Student: A helical serine on UPF0215 protein NTE_01410, from the TACK group, meets both CDR1 and CDR3 of the starting nanobody.

The target is: MRVFAIAESFRKAAKSSVLAGVVMRRDLVIDGMAFGRATVGGDDATGAIVSMYASLGRDDVNCILLDGLVISMYNIIDGEQVMQGTGLPVIAITFEDSKGLEGAIRHHFQQGWEEKVEKYRRLGVRERVTLKTGKALYTRCWGITQKRATAVLNAFTLQGALPEPIKVAKISARSALSL

The nanobody starts as: EVQLVESGGGLVQAGGSLRLFCAASGFPLRNHVMAWLRQAPGKRREWVADIYTKRYSKYADSVKDRFTISRDNAKNTVSLQMNSLKPEDTAIYFCARKGDVIVVQRGRIIVDEDYWGQGTQVTVSS

What surrounds that serine?

Tutor: That is target Ser55, numbering each chain sequentially rather than by an antibody scheme. The binder's CDR3 covers it and pairs with the target strand at Met33 and Phe35, while CDR2 reaches the helix ending around Gln84 and Gly85. Every structure and outcome here is computed, and none is measured.

Student: The first mutation is I110R in CDR3, where isoleucine has no steady target contact. What happens?

Tutor: The modelled interaction gets stronger, making this the incumbent, the best design so far and the base for further mutations. Arg110 hydrogen-bonds to the backbone of target Ser55, probably supplying reach and a donor that isoleucine lacks.

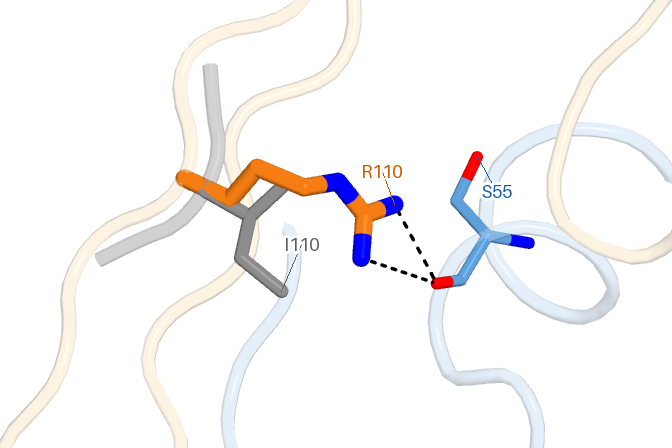
I110R beside target Ser55, with the old side chain gray, the new one orange and target residues blue. Each close-up shows one of several predicted models, with close polar atoms joined by dashes; the text follows the consensus of the predictions, so the two can differ.

Student: In CDR2, Thr53 hydrogen-bonds to the backbone of target Gly85. What about T53N?

Tutor: It is computed to be strongly unfavorable. Asn53 keeps that bond and rests against Gly85, but target Ser55 loses its bond to binder Asn31 and gains one to binder Asp112. In this background, the longer side chain may shift how the nanobody sits.

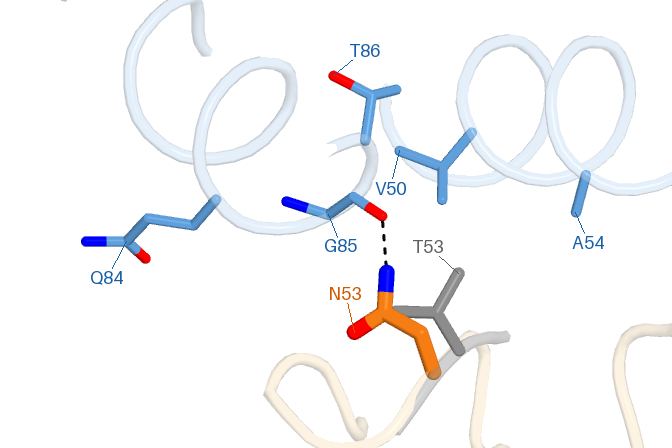
T53N among target Val50, Ala54, Gln84 and Gly85.

Student: And K54E, K58V and V104I together? Neither CDR2 lysine steadily touches the target, while Val104 in CDR3 pairs backbones with target Met33.

Tutor: The modelled interaction weakens. Ile104 keeps the pairing and meets target Phe35, while Glu54 and Val58 find no partner. Binder Ile102 loses its Phe35 packing and Asn31 its Ser55 bond, which may explain the decline without singling out a mutation.

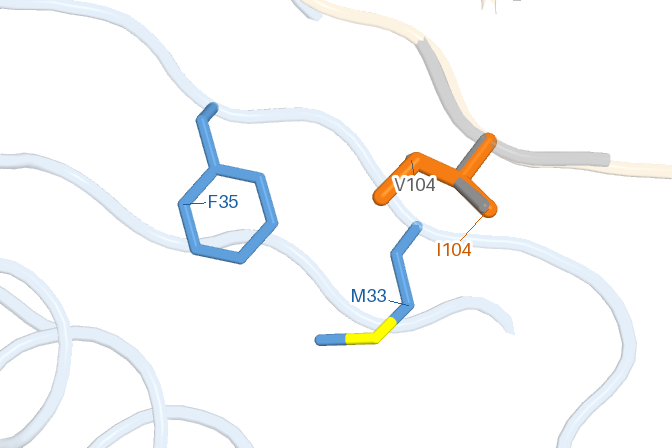
V104I beside target Met33 and Phe35.

Student: Take T53S, Y56Q, V101N and V104I. Thr53 bonds to target Gly85 and Val104 to Met33. Tyr56 in CDR2 lies against target Val50, Gln81 and Gly85, and Val101 in CDR3 against Ser51, Met52 and Ser55.

Tutor: That set is expected to hurt badly. Ser53 loses the bond, Gln56 only grazes the target, and binder Asn31 releases Ser55. Asn101 bonds to target Ser51 and still touches Met52, and Ile104 adds Phe35. The polar replacements plausibly sacrifice too much packing.

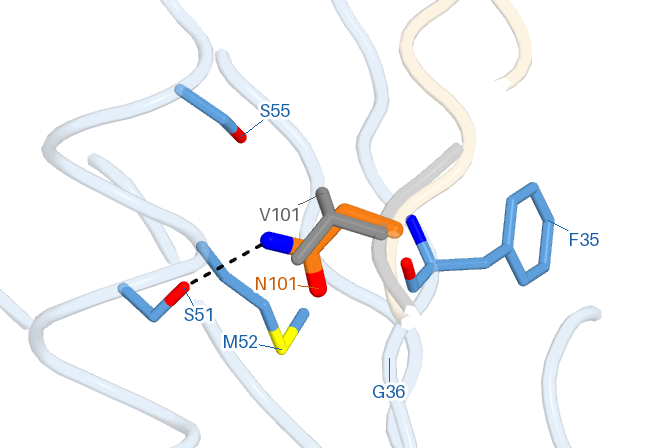
V101N with target Phe35, Ser51, Met52 and Ser55.

Student: What of N31V, T53N, V103W and Q105I? Asn31 in CDR1 bonds to target Ser55, and Thr53 to Gly85. In CDR3, Val103 sits against target Ser55 and Leu56, while Gln105 bonds to Leu56 and Arg58.

Tutor: The modelled interaction is far weaker. No reliable binding arrangement emerges, so contacts cannot explain it. Crowding by tryptophan and the loss of glutamine's bonding group are only possibilities.

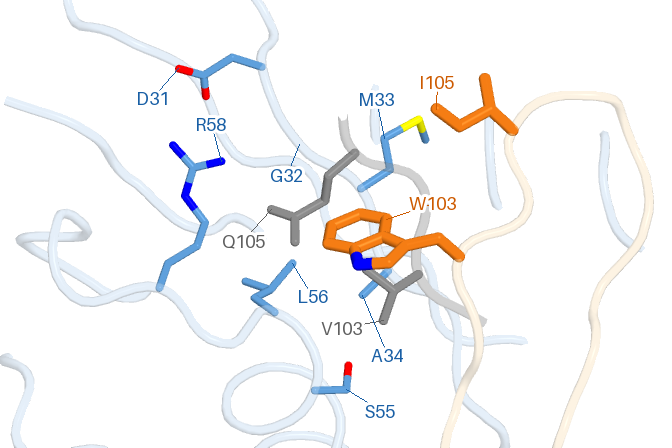
V103W and Q105I with target Met33, Ser55, Leu56 and Arg58.

Student: How does K58V fare alone, given that this lysine has no steady partner?

Tutor: It is computed to be unfavorable. Valine makes no steady contact either. Binder Asp100 gains a salt bridge to target Arg37, and binder Asp112 replaces Asn31 in bonding to Ser55, so any cause seems indirect.

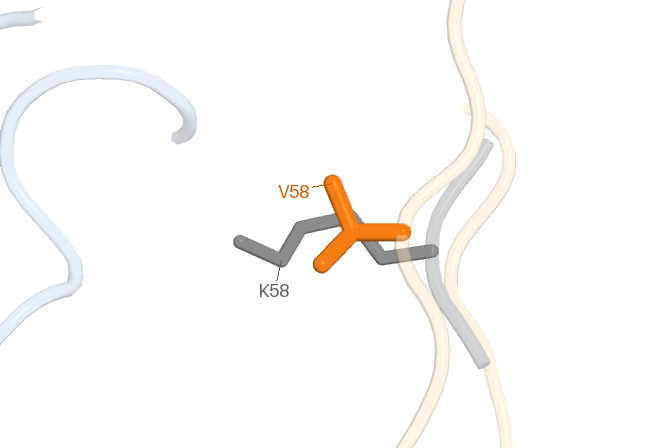
K58V, with no target residue close enough to draw.

Student: Lys98 in CDR3 also lacks a steady contact. What does K98R do?

Tutor: Expect it to hurt, according to the prediction. Arg98 stays unengaged, and binder Asn31 loses its bond to target Ser55. The contacts explain little more.

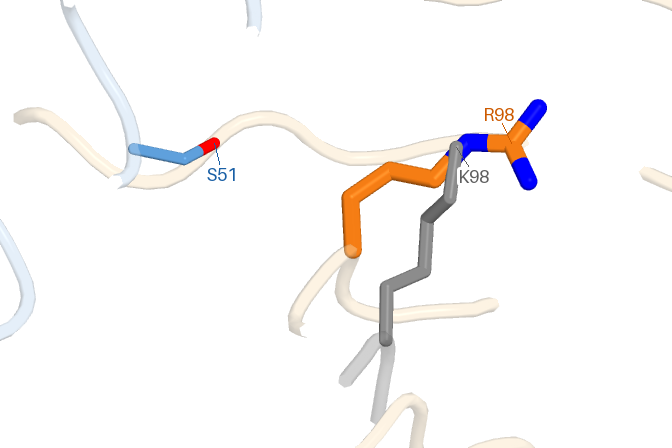
K98R near target Ser51.

Student: Consider R30S, R55L and R110H. Arg30 in CDR1 brushes target Ala54, Arg55 in CDR2 brushes Gln84 and Gly87, and Arg110 bonds to Ser55.

Tutor: The modelled interaction gets much weaker. Ser30 and His110 make no steady contact, and Leu55 only skims target Gln81. The bonds from binder positions 31, 53 and 110 disappear, a likely cost that cannot be divided among the mutations.

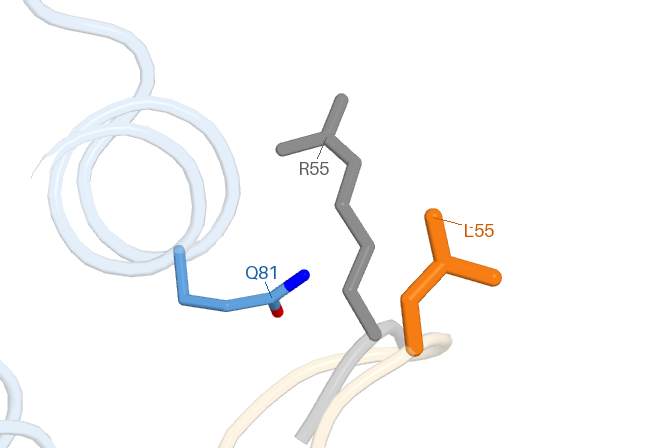
R55L near target Gln81, with the old binder laid onto the new pose.

Student: Suppose T53N, K58V and K98R come together with D112N in CDR3. Of the old residues, only Thr53 has a steady contact, with target Gly85.

Tutor: The combination is computed to be favorable and becomes the incumbent. Asn53 bonds to the backbones of target Gln84 and Gly85, Val58 settles against Gln81, Arg98 grazes Ser51, and Asn112 bonds to Ser55. Three of these mutations are unfavorable alone, so either neutralizing Asp112 outweighs them or the changes cooperate. Binder Asn31 loses its bond here too, so that loss alone does not decide outcomes.

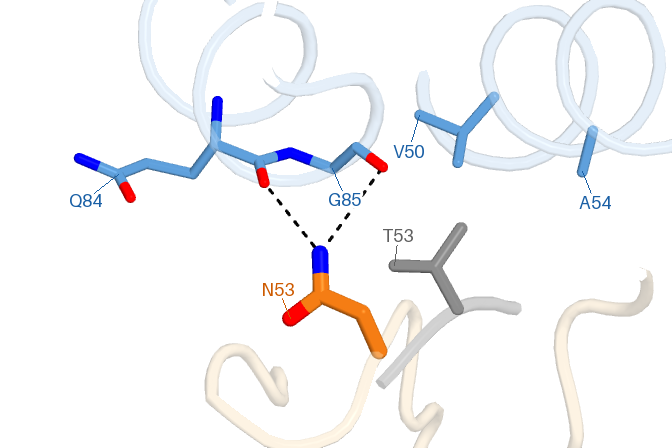
T53N with target Val50, Ala54, Gln84 and Gly85.

Student: Binder Asn112 now bonds to target Ser55. What follows from N112V?

Tutor: The modelled interaction strengthens, and the incumbent takes the valine. Val112 makes only glancing contact with Ser55, so the hydrogen bond appears dispensable. Perhaps an uncharged, nonpolar side chain costs less to withdraw from water here.

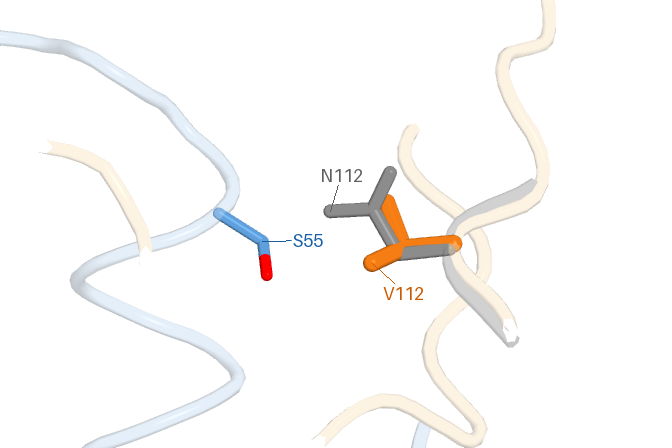
N112V beside target Ser55.

Student: What about S57A in CDR2 with R108G and E113K in CDR3? None of the old residues steadily touches the target.

Tutor: Together they are expected to help, and all are carried forward. The new residues make no steady contacts either, but binder Arg106 no longer sits near target Arg58. Less repulsion between those positive charges may be the benefit, though no single mutation can be credited.

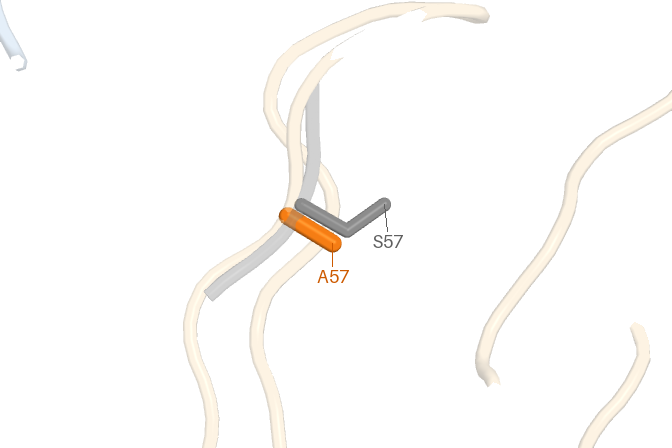
S57A, with no target residue near enough to show.

Student: Next come Y56T, V104I and R110T. Tyr56 now lies against target Gln81 and Gln84, Val104 pairs with Met33, and Arg110 bonds to Ser55.

Tutor: This design is computed to be very unfavorable. Thr56 bonds to the backbone of target Gln84 and Ile104 reaches Phe35, but Thr110 loses contact and binder Asn53 loses its bonds. Threonine may be too short to replace tyrosine, arginine or both.

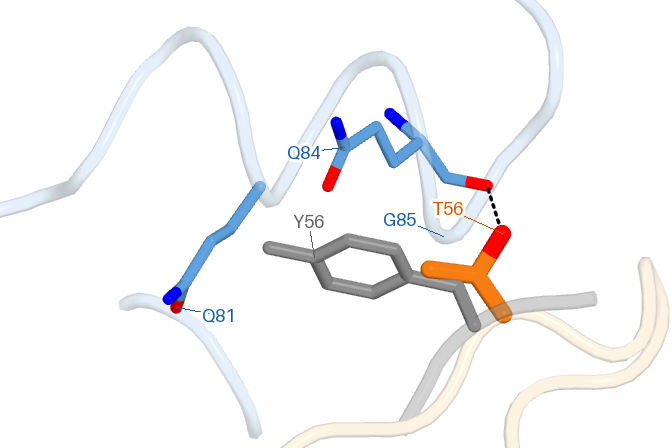
Y56T beside target Gln81, Gln84 and Gly85.

Student: Gly99 in CDR3 lightly touches target Ser51. And G99T?

Tutor: The result is a much weaker modelled interaction. Thr99 only brushes target Ser51 and Ser55, while binder Asp100 loses its packing and salt bridge with target Arg37, despite gains elsewhere. Glycine probably permits a loop shape that positions its neighbor.

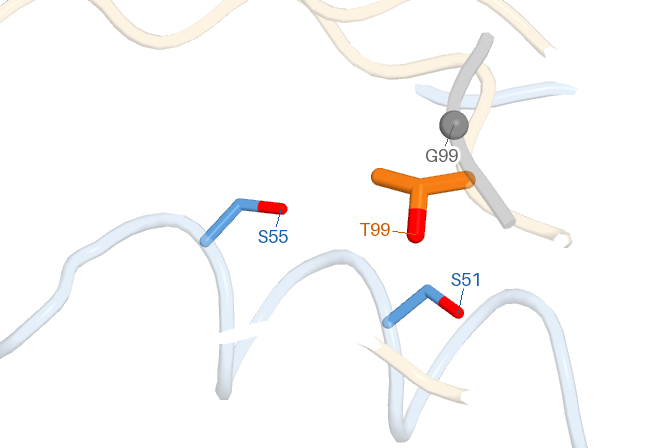
G99T near target Ser51 and Ser55.

Student: What does V104I do by itself, at the backbone pairing with target Met33?

Tutor: The modelled interaction is essentially unchanged, so the incumbent keeps valine. Ile104 preserves the pairing and adds contact with target Phe35. The backbone bond, which either residue supplies, seems to be what matters.

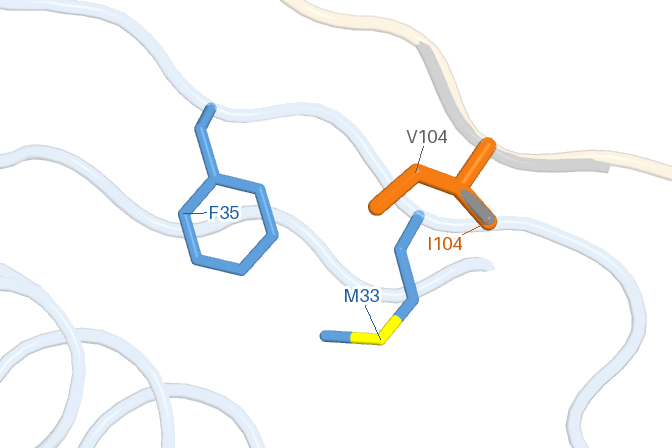
V104I with target Met33 and Phe35.

Student: And R98L, V104I and Q105N? Arg98 grazes target Ser51, Val104 pairs with Met33, and Gln105 bonds to the Leu56 backbone and Arg58.

Tutor: They are expected to hurt greatly. Yet those contacts persist, Ile104 adds packing, and binder Arg106 gains a salt bridge to target Asp31 while nearing the like-charged Arg2. The contacts do not clearly explain the drop. Since V104I is neutral alone, suspicion falls on the other mutations or the combination.

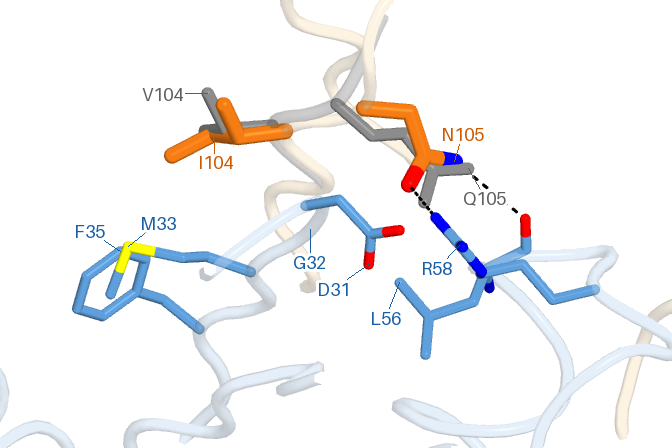
Q105N and V104I with target Met33, Phe35, Leu56 and Arg58.

Student: Which design is best overall?

Tutor: The one carrying T53N, S57A, K58V, K98R, R108G, I110R, D112V and E113K. Its modelled interaction is far stronger than the starting design's, and its interface is confidently predicted.

Its sequence is: EVQLVESGGGLVQAGGSLRLFCAASGFPLRNHVMAWLRQAPGKRREWVADIYNKRYAVYADSVKDRFTISRDNAKNTVSLQMNSLKPEDTAIYFCARRGDVIVVQRGGIRVVKDYWGQGTQVTVSS

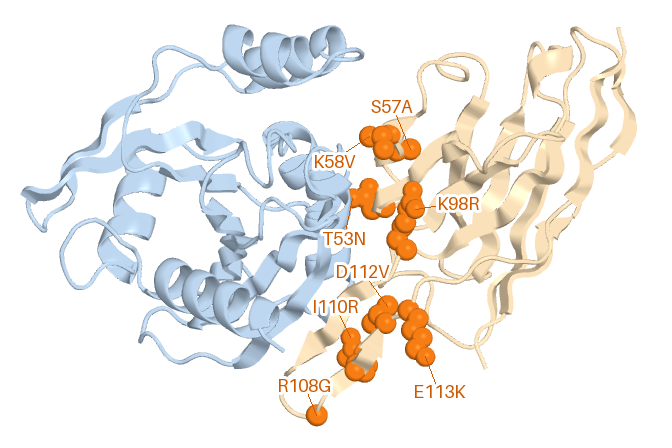
The final complex, with the target pale blue, the binder pale orange and side chains that differ from the start as orange spheres.

Student: So what does this target want from a binder?

Tutor: The predictions favor a CDR3 whose Ile102 and Val104 pair backbones with target Phe35 and Met33, while the compact, nonpolar Val101 and Val103 cover the helix around target Ser55. Around them, binder Arg110 reaches the Ser55 backbone, Gln105 bonds to target Leu56 and Arg58, and Asp100 pairs with target Arg37. Binder position 99 suits glycine, and 112 suits valine.

In CDR2, they favor aromatic Tyr52 and Tyr56 against the helices, with Asn53 bonding to target Gln84 and Gly85, though that asparagine is favored only alongside its companion mutations. They argue against enlarging Gly99 and, less certainly, against shortening binder residues 56, 105 and 110, making 101 polar or 103 bulky, and leaving positive charge beside target Arg58.